A threonine in the loop between a helix and a strand lies at the centre of this site on an Lrp/AsnC family transcriptional regulator from a Candidatus Bathyarchaeota archaeon. The binder is an antibody Fv. Nothing here is measured in a lab: structures and outcomes alike are computational predictions.

Target sequence: MLSYVLLKVKPGYDRKVLQELSELTQVKEAETVYGEYDLIVKVDIETLDDLDDFVFNTLRKIAGIEKTTTLLTSEILGEETDVTK

Starting Fv: VH: DVQLQESGPSLVKPSQTLSLTCSVTGDSITNDYWSWIRKFPGNRLEYMGYVNESGKTRYNPSLKSRISITRDTSKNQYYLDLNSVTTEDTATYYCANRRLDYWGQGTLVTVSA VL: DIVLTQSPATLSVTPGNSVSLSCRASQSITKNLHWYQQKSHESPRLLIKFASRLESGIPSRFSGSGSGTDFTLSINSVETEDFGMYFCQQSLYRPLTFGGGTKLEIK

Co-folded model of the target and the binder:
């Protein structure tokens, strides 16, 4: 199950948070973004319960993270729709 | 019902490349991550790396300069190449899926002169 | 890398008795700890995922507990088919790592 977590981080913590995210097996990608949030993190976790556990017990324990917002992907949009073909 | 089967030589000489094939049946290799794991004499297990559903790879840093994992989606196979082997690379090699709940039977590869 | 330390290295038991196997992680892995059984000449078999979730088809005499750094695999009333190697494996941090194993043997 693919999901996205938006992160707001303390000023000066972006690089440190990205480095810690790179060590986590559940994290497929992480990028800096502009706007209300500072980072977008793509995660691959089997169940909603495990995703909730990961957010609370792993992500929110990383120093420098102030806020997390979880976005779930739709299974309808997760079907094969290759726009590059 | 996913099944994995390793194949390749059982004996490789030092400095050569160890090359193995994993044949997958019961699912398309584009639907999961596919891993290589090895078990040394003395029962130490080491996760070697994977190829994911889009063909991207990630390797154990201890092997990064020597390892290559590739795939052929038309044959539903993925491959291990380990370069410049030494006797310390003697191990039983397993292929497995991402969750490590489907494993091949394992193949012993001996590196000796 | 996350080091998983299993103890004891060898455990001798008479069938019918109960045993516990220990796995200790070098830092917290929350519940991202999995248990495997490997009998002679077989591939590893997943027993327990996420510390305590019994895999389908595994007998209920197997159970797991723990979180953070300390984990236990319990086998209630060991049967002769249970003898072999037991490994723990962590899945929170890259690279995936395994414990050194506990050999369960007949007393």
């Amino acid at each position: 199950m693919l999901s996205y977590v938006l992160l707001k981080v303390k000023p000066g913590y972006d690089r440190k948070v990205l480095q810690e995210l790179s060590e986590l097996t559940q994290v497929k990608e992480a990028e800096t973004v502009y706007g209300e949030y500072d980072l977008i993190v793509k995660v691959d976790i089997e169940t909603l319960d495990d995703l909730d556990d990961f957010v609370f017990n792993t992500l929110r324990k990383i120093a420098g993270i102030e806020k997390t917002t979880t976005l779930l992907t739709s299974e309808i949009l997760g079907e094969e729709t290759d726009v590059t073909k | 019902d996913v099944q994995l089967q390793e194949s390749g030589p059982s004996l490789v000489k030092p400095s050569q490349t160890l090359s193995l094939t994993c044949s997958v049946t019961g699912d398309s290799i584009t639907n999961d991550y596919w891993s290589w794991i090895r078990k040394f004499p003395g029962n130490r297990l080491e996760y070697m790396g994977y190829v994911n559903e889009s063909g991207k790879t990630r390797y154990n840093p201890s092997l990064k300069s020597r390892i290559s994992i590739t795939r052929d989606t038309s044959k539903n196979q993925y491959y291990l190449d380990l370069n410049s082997v030494t006797t310390e690379d003697t191990a039983t090699y397993y292929c497995a899926n991402r969750r490590l709940d489907y494993w091949g039977q394992g193949t012993l590869v001996t590196v000796s002169a | 890398d996350i080091v998983l330390t299993q103890s004891p290295a060898t455990l001798s038991v008479t069938p019918g008795n109960s045993v516990s196997l220990s796995c200790r992680a070098s830092q917290s892995i929350t519940k991202n700890l999995h248990w495997y059984q490997q009998k002679s000449h077989e591939s590893p078999r997943l027993l327990i995922k996420f510390a305590s979730r019994l895999e389908s088809g595994i007998p209920s005499r197997f159970s797991g507990s723990g979180s953070g750094t300390d984990f236990t695999l319990s086998i209630n009333s060991v049967e002769t088919e249970d003898f072999g190697m037991y490994f723990c494996q962590q899945s929170l941090y890259r690279p995936l790592t395994f414990g050194g194993g506990t050999k369960l043997e007949i007393k």

Numbering runs sequentially along each chain and follows no antibody scheme. H: and L: mark the binder's heavy and light chains, and residues without a prefix belong to the target. Each design makes one edit to the reference, the best design so far, and is compared with it.

In the starting reference, the central threonine, Thr25, and its neighbours from Ser22 to Val27 meet CDR-L3 through hydrogen bonds and packing. To one side, H:Tyr33 and H:Glu53 engage Lys28, and H:Arg98 pairs with Asp44. To the other, L:Arg53 pairs with Asp50 on a helix.

L:Leu92Met, in CDR-L3, is predicted to diminish binding sharply. The leucine packs against Leu24 and hydrogen-bonds to Thr25 through the backbone. With methionine, which is also hydrophobic but unbranched and more flexible, the model cannot place the binder reliably, so there are no new contacts to interpret.

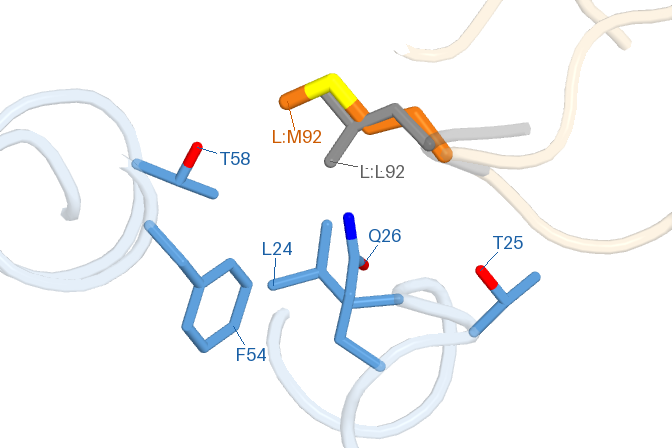
L:Leu92Met beside target Leu24, Thr25, Gln26, Phe54 and Thr58, with the old side chain in gray, the new one in orange and the target's residues in blue. Dashes in these pictures mark polar contacts in a single prediction; some don't hold up in repeat predictions, and the text doesn't count them.

With L:Leu92Val, the modelled interface deteriorates badly. Again no trustworthy arrangement emerges. Valine is shorter and branches next to the backbone, so it may fall short of Leu24 or disturb the bonds to Thr25.

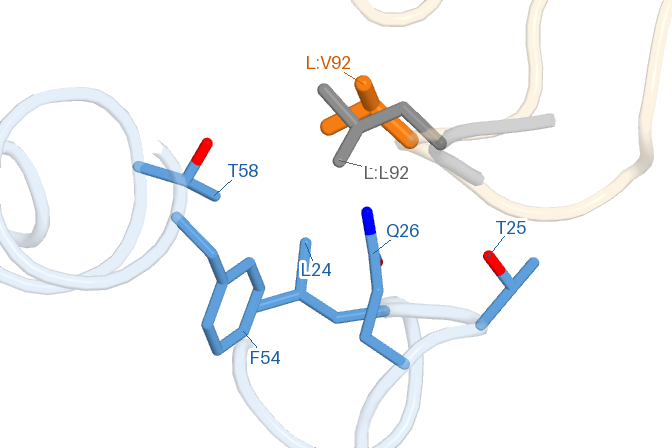
L:Leu92Val, drawn with target Leu24, Thr25, Gln26, Phe54 and Thr58.

The predicted effect of L:Leu92Phe is strongly negative. The aromatic ring also leaves the docking uncertain. Flexible, smaller and larger hydrophobic replacements all fare poorly, which suggests that leucine's particular shape matters beside Leu24. The starting Fv remains the reference.

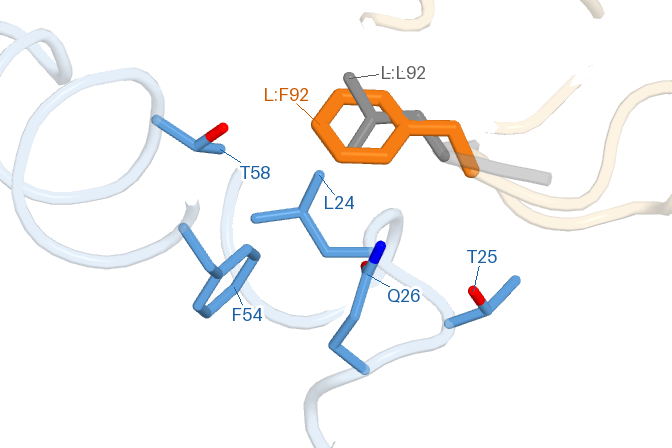
L:Leu92Phe near target Leu24, Thr25, Gln26, Phe54 and Thr58.

H:Tyr33Arg, in CDR-H1, makes the Fv less likely to bind, by the model. The tyrosine's hydrogen bond to Lys28 gives way to a positive charge close to that positive lysine. H:Glu53 also loses its salt bridge to Lys28, and L:Arg94 stops packing against Glu23. Repulsion is the likely cause, and the edit is dropped.

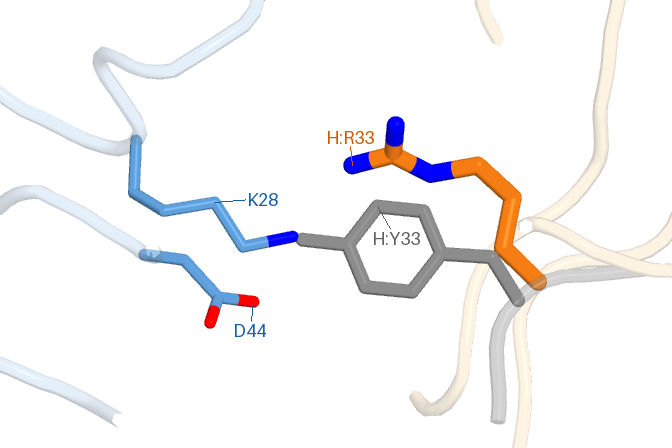
H:Tyr33Arg with target Lys28 and Asp44.

L:Asn32Tyr, in CDR-L1, is predicted to boost binding. Asparagine hydrogen-bonds to Gln26, whereas the tyrosine packs against it. Two contacts appear nearby: a salt bridge from L:Lys31 to Asp50 and a backbone hydrogen bond between L:Ser91 and Gln26. The broad ring plausibly seats the light chain more closely against both loop and helix. This design becomes the reference.

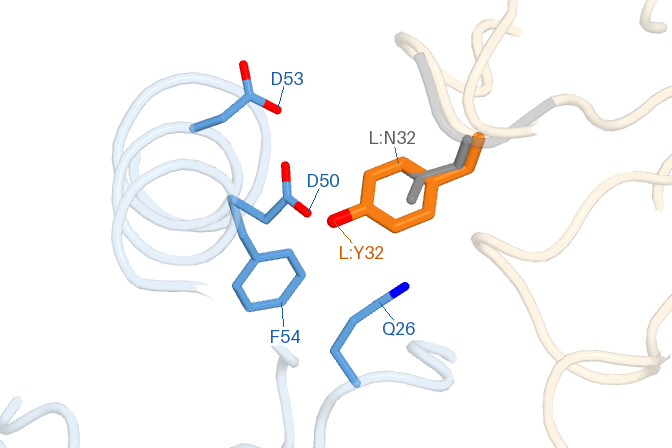
L:Asn32Tyr among target Gln26, Asp50, Asp53 and Phe54.

The modelled interface deteriorates greatly with L:Lys31Glu. In the new reference, this CDR-L1 lysine forms salt bridges with Asp50 and Asp53 and lies against the latter. Glutamate keeps no stable contact with the target, as expected of an acid facing two acids. A new salt bridge between H:Lys56 and Glu29 does not make up the loss, and the lysine stays.

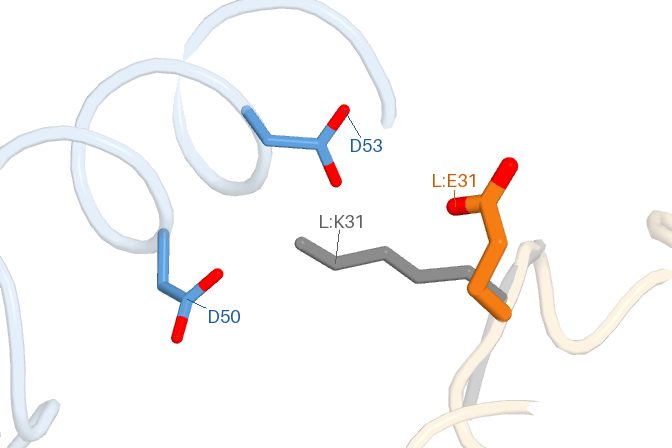
L:Lys31Glu facing target Asp50 and Asp53.

L:Arg94Lys, in CDR-L3, leaves predicted binding about the same. Arginine hydrogen-bonds to the backbone of Ser22, Leu24 and Val27, packs against Glu23 and Thr25, and shares a backbone-to-backbone bond with Glu23. Lysine keeps everything except the bonds to Leu24 and Val27. A long, positive side chain that reaches Ser22 seems to be enough, but with no gain the reference keeps arginine.

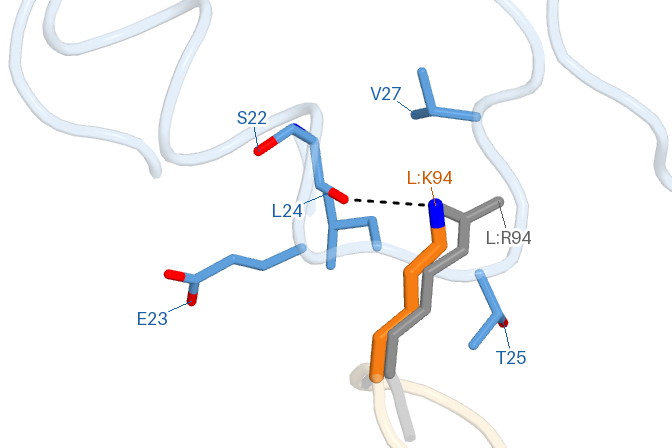
L:Arg94Lys with target Ser22, Glu23, Leu24, Thr25 and Val27.

For H:Tyr33Gln, the predicted effect is neutral. In the current reference the tyrosine only grazes Lys28 and Asp44, and glutamine does the same. H:Arg98 loses its salt bridge to Asp44 at no evident net cost. Neither the ring nor that bridge appears essential, and the reference is unchanged.

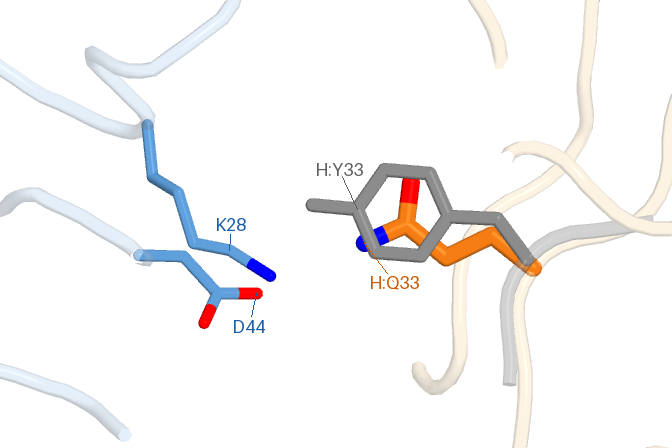
H:Tyr33Gln next to target Lys28 and Asp44.

L:Ser91Val, in CDR-L3, is predicted to diminish binding. Serine makes backbone hydrogen bonds with Thr25 and Gln26, and valine retains only the one with Thr25. A salt bridge gained between L:Lys49 and Glu46 does not compensate. Because the lost bond involves the backbone, the effect may be indirect, with the branched side chain altering how the loop sits. Serine is kept.

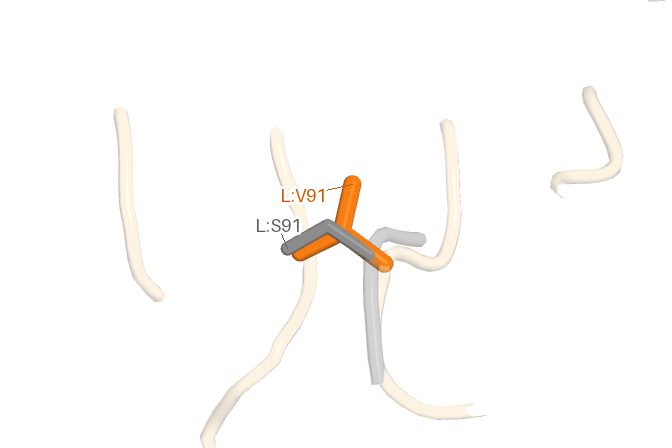
L:Ser91Val, with no target residue close enough to be drawn.

By the model, the L:Arg94Val design is far less likely to bind. Valine keeps the backbone bond with Glu23 and the packing against Thr25. It cannot supply arginine's hydrogen bonds to Ser22, Leu24 and Val27, no longer packs against Glu23, and the binder shifts on the target. A short, nonpolar side chain appears ill suited to this cluster of polar backbone groups.

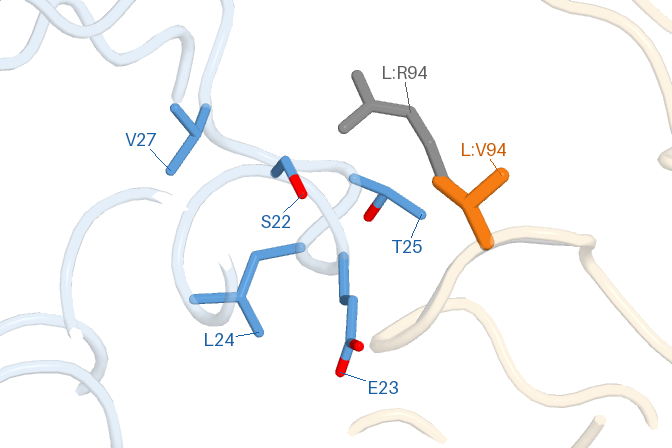
L:Arg94Val beside target Ser22, Glu23, Leu24, Thr25 and Val27.

L:Arg94Gly has a negative predicted effect. Of arginine's contacts, only the backbone bond with Glu23 survives, so the side chain evidently adds something the backbone cannot. The penalty is smaller than with valine, which the remaining contacts do not explain. Neither edit is carried forward.

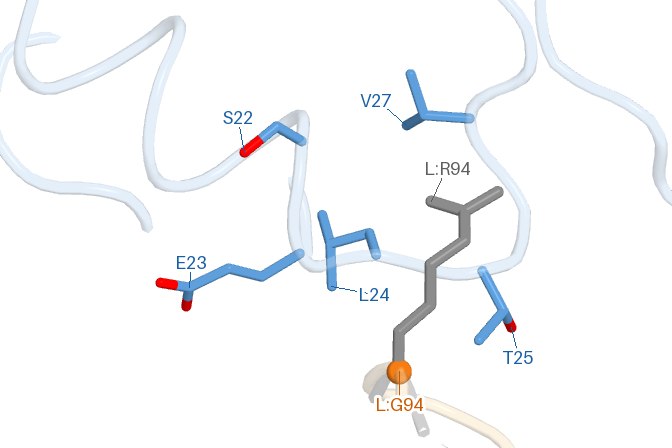
L:Arg94Gly with target Ser22, Glu23, Leu24, Thr25 and Val27.

With L:Leu92Phe, now made alongside L:Tyr32, the modelled interface deteriorates severely. This time the contacts can be read. The ring preserves leucine's packing against Leu24 and backbone bond with Thr25, and also reaches Gln26 and Thr58. However, L:Ser91 loses its bond to Gln26, H:Glu53 loses its salt bridge to Lys28, and the positive H:Arg98 comes close to that lysine. The extra bulk probably gains local contact at the expense of the wider fit, and leucine stays.

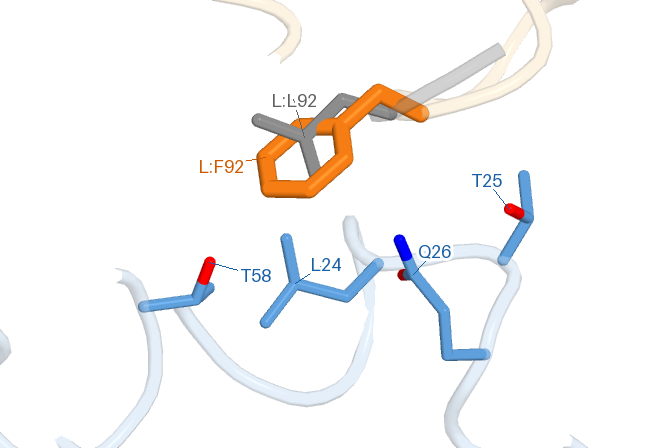
L:Leu92Phe among target Leu24, Thr25, Gln26 and Thr58.

L:Lys31Thr is predicted to diminish binding substantially. Lysine's salt bridges to Asp50 and Asp53 disappear, and threonine merely brushes Asp53. Threonine is uncharged, so the earlier result with glutamate is unlikely to reflect repulsion alone. The position seems to need lysine's reach and positive charge.

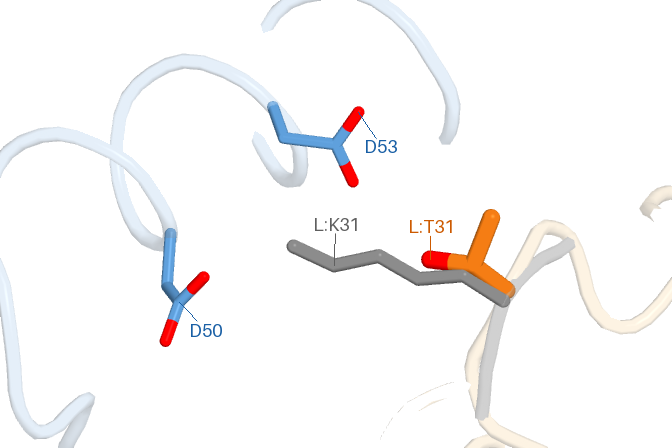
L:Lys31Thr facing target Asp50 and Asp53.

L:Arg53Tyr, in CDR-L2, makes binding much less likely in the model. Arginine forms a salt bridge with Asp50, while tyrosine finds no lasting contact. Although L:Lys31 also pairs with Asp50 in the reference, the two basic residues do not appear to be redundant. The arginine is retained.

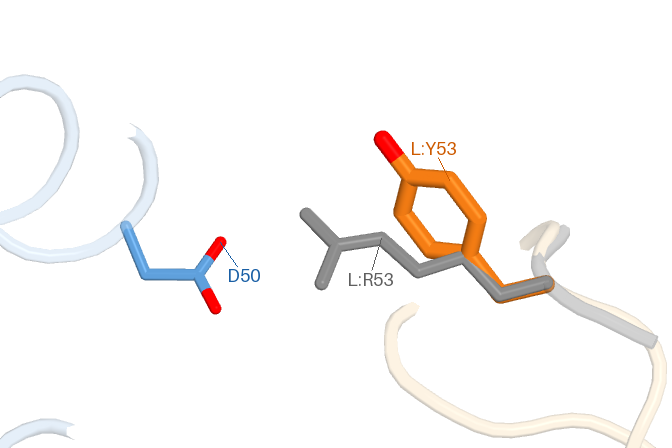
L:Arg53Tyr near target Asp50.

With H:Tyr33Glu, the modelled interface improves. The tyrosine's glancing contact with Lys28 and Asp44 is replaced by a salt bridge to Lys28, which H:Glu53 also engages. Arginine here is unfavourable, glutamine neutral and glutamate favourable, a pattern that points to charge as the deciding property. This design becomes the reference.

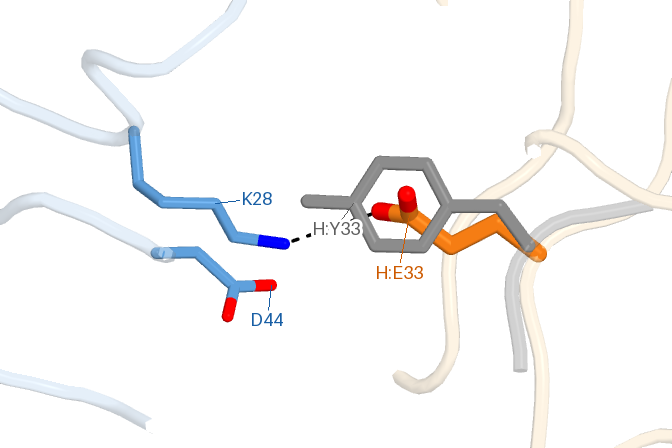
H:Tyr33Glu with target Lys28 and Asp44.

The best design overall combines L:Asn32Tyr and H:Tyr33Glu. Its interface is modelled with confidence, and it is predicted to be far more likely to bind than the starting Fv.

Final Fv: VH: DVQLQESGPSLVKPSQTLSLTCSVTGDSITNDEWSWIRKFPGNRLEYMGYVNESGKTRYNPSLKSRISITRDTSKNQYYLDLNSVTTEDTATYYCANRRLDYWGQGTLVTVSA VL: DIVLTQSPATLSVTPGNSVSLSCRASQSITKYLHWYQQKSHESPRLLIKFASRLESGIPSRFSGSGSGTDFTLSINSVETEDFGMYFCQQSLYRPLTFGGGTKLEIK

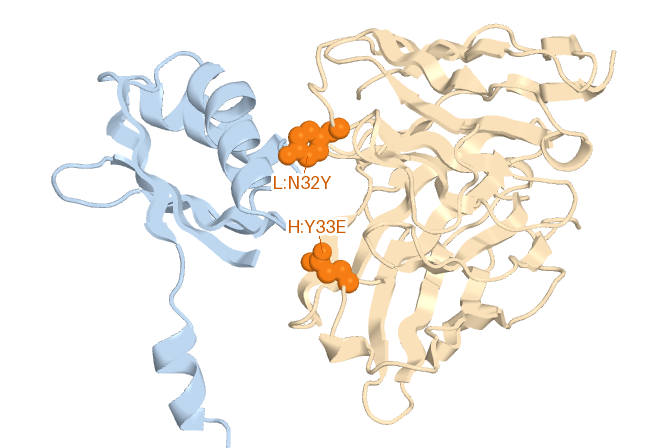
The whole final complex, with the target in pale blue, the binder in pale orange and the side chains that differ from the start as orange spheres.

The predictions favor a binder that fits closely along the backbone from Ser22 to Val27. This calls for a small serine at L:91, leucine at L:92 against Leu24, and a long, basic arginine or lysine at L:94. Tyrosine at L:32 is preferred to asparagine against Gln26. L:Tyr93 also packs against Glu23 and Leu24, and H:Arg99 pairs with Glu46, though neither is tested by an edit.

On the flanks, the predictions favor complementary charge: L:Lys31 and L:Arg53 towards the acidic helix bearing Asp50 and Asp53, and H:Glu33 alongside H:Glu53 towards Lys28. They argue against a positive residue at H:33, removing either basic residue facing Asp50, valine at L:91, a short or absent side chain at L:94, and exchanging L:Leu92 for another hydrophobic residue, even one that touches more of the target.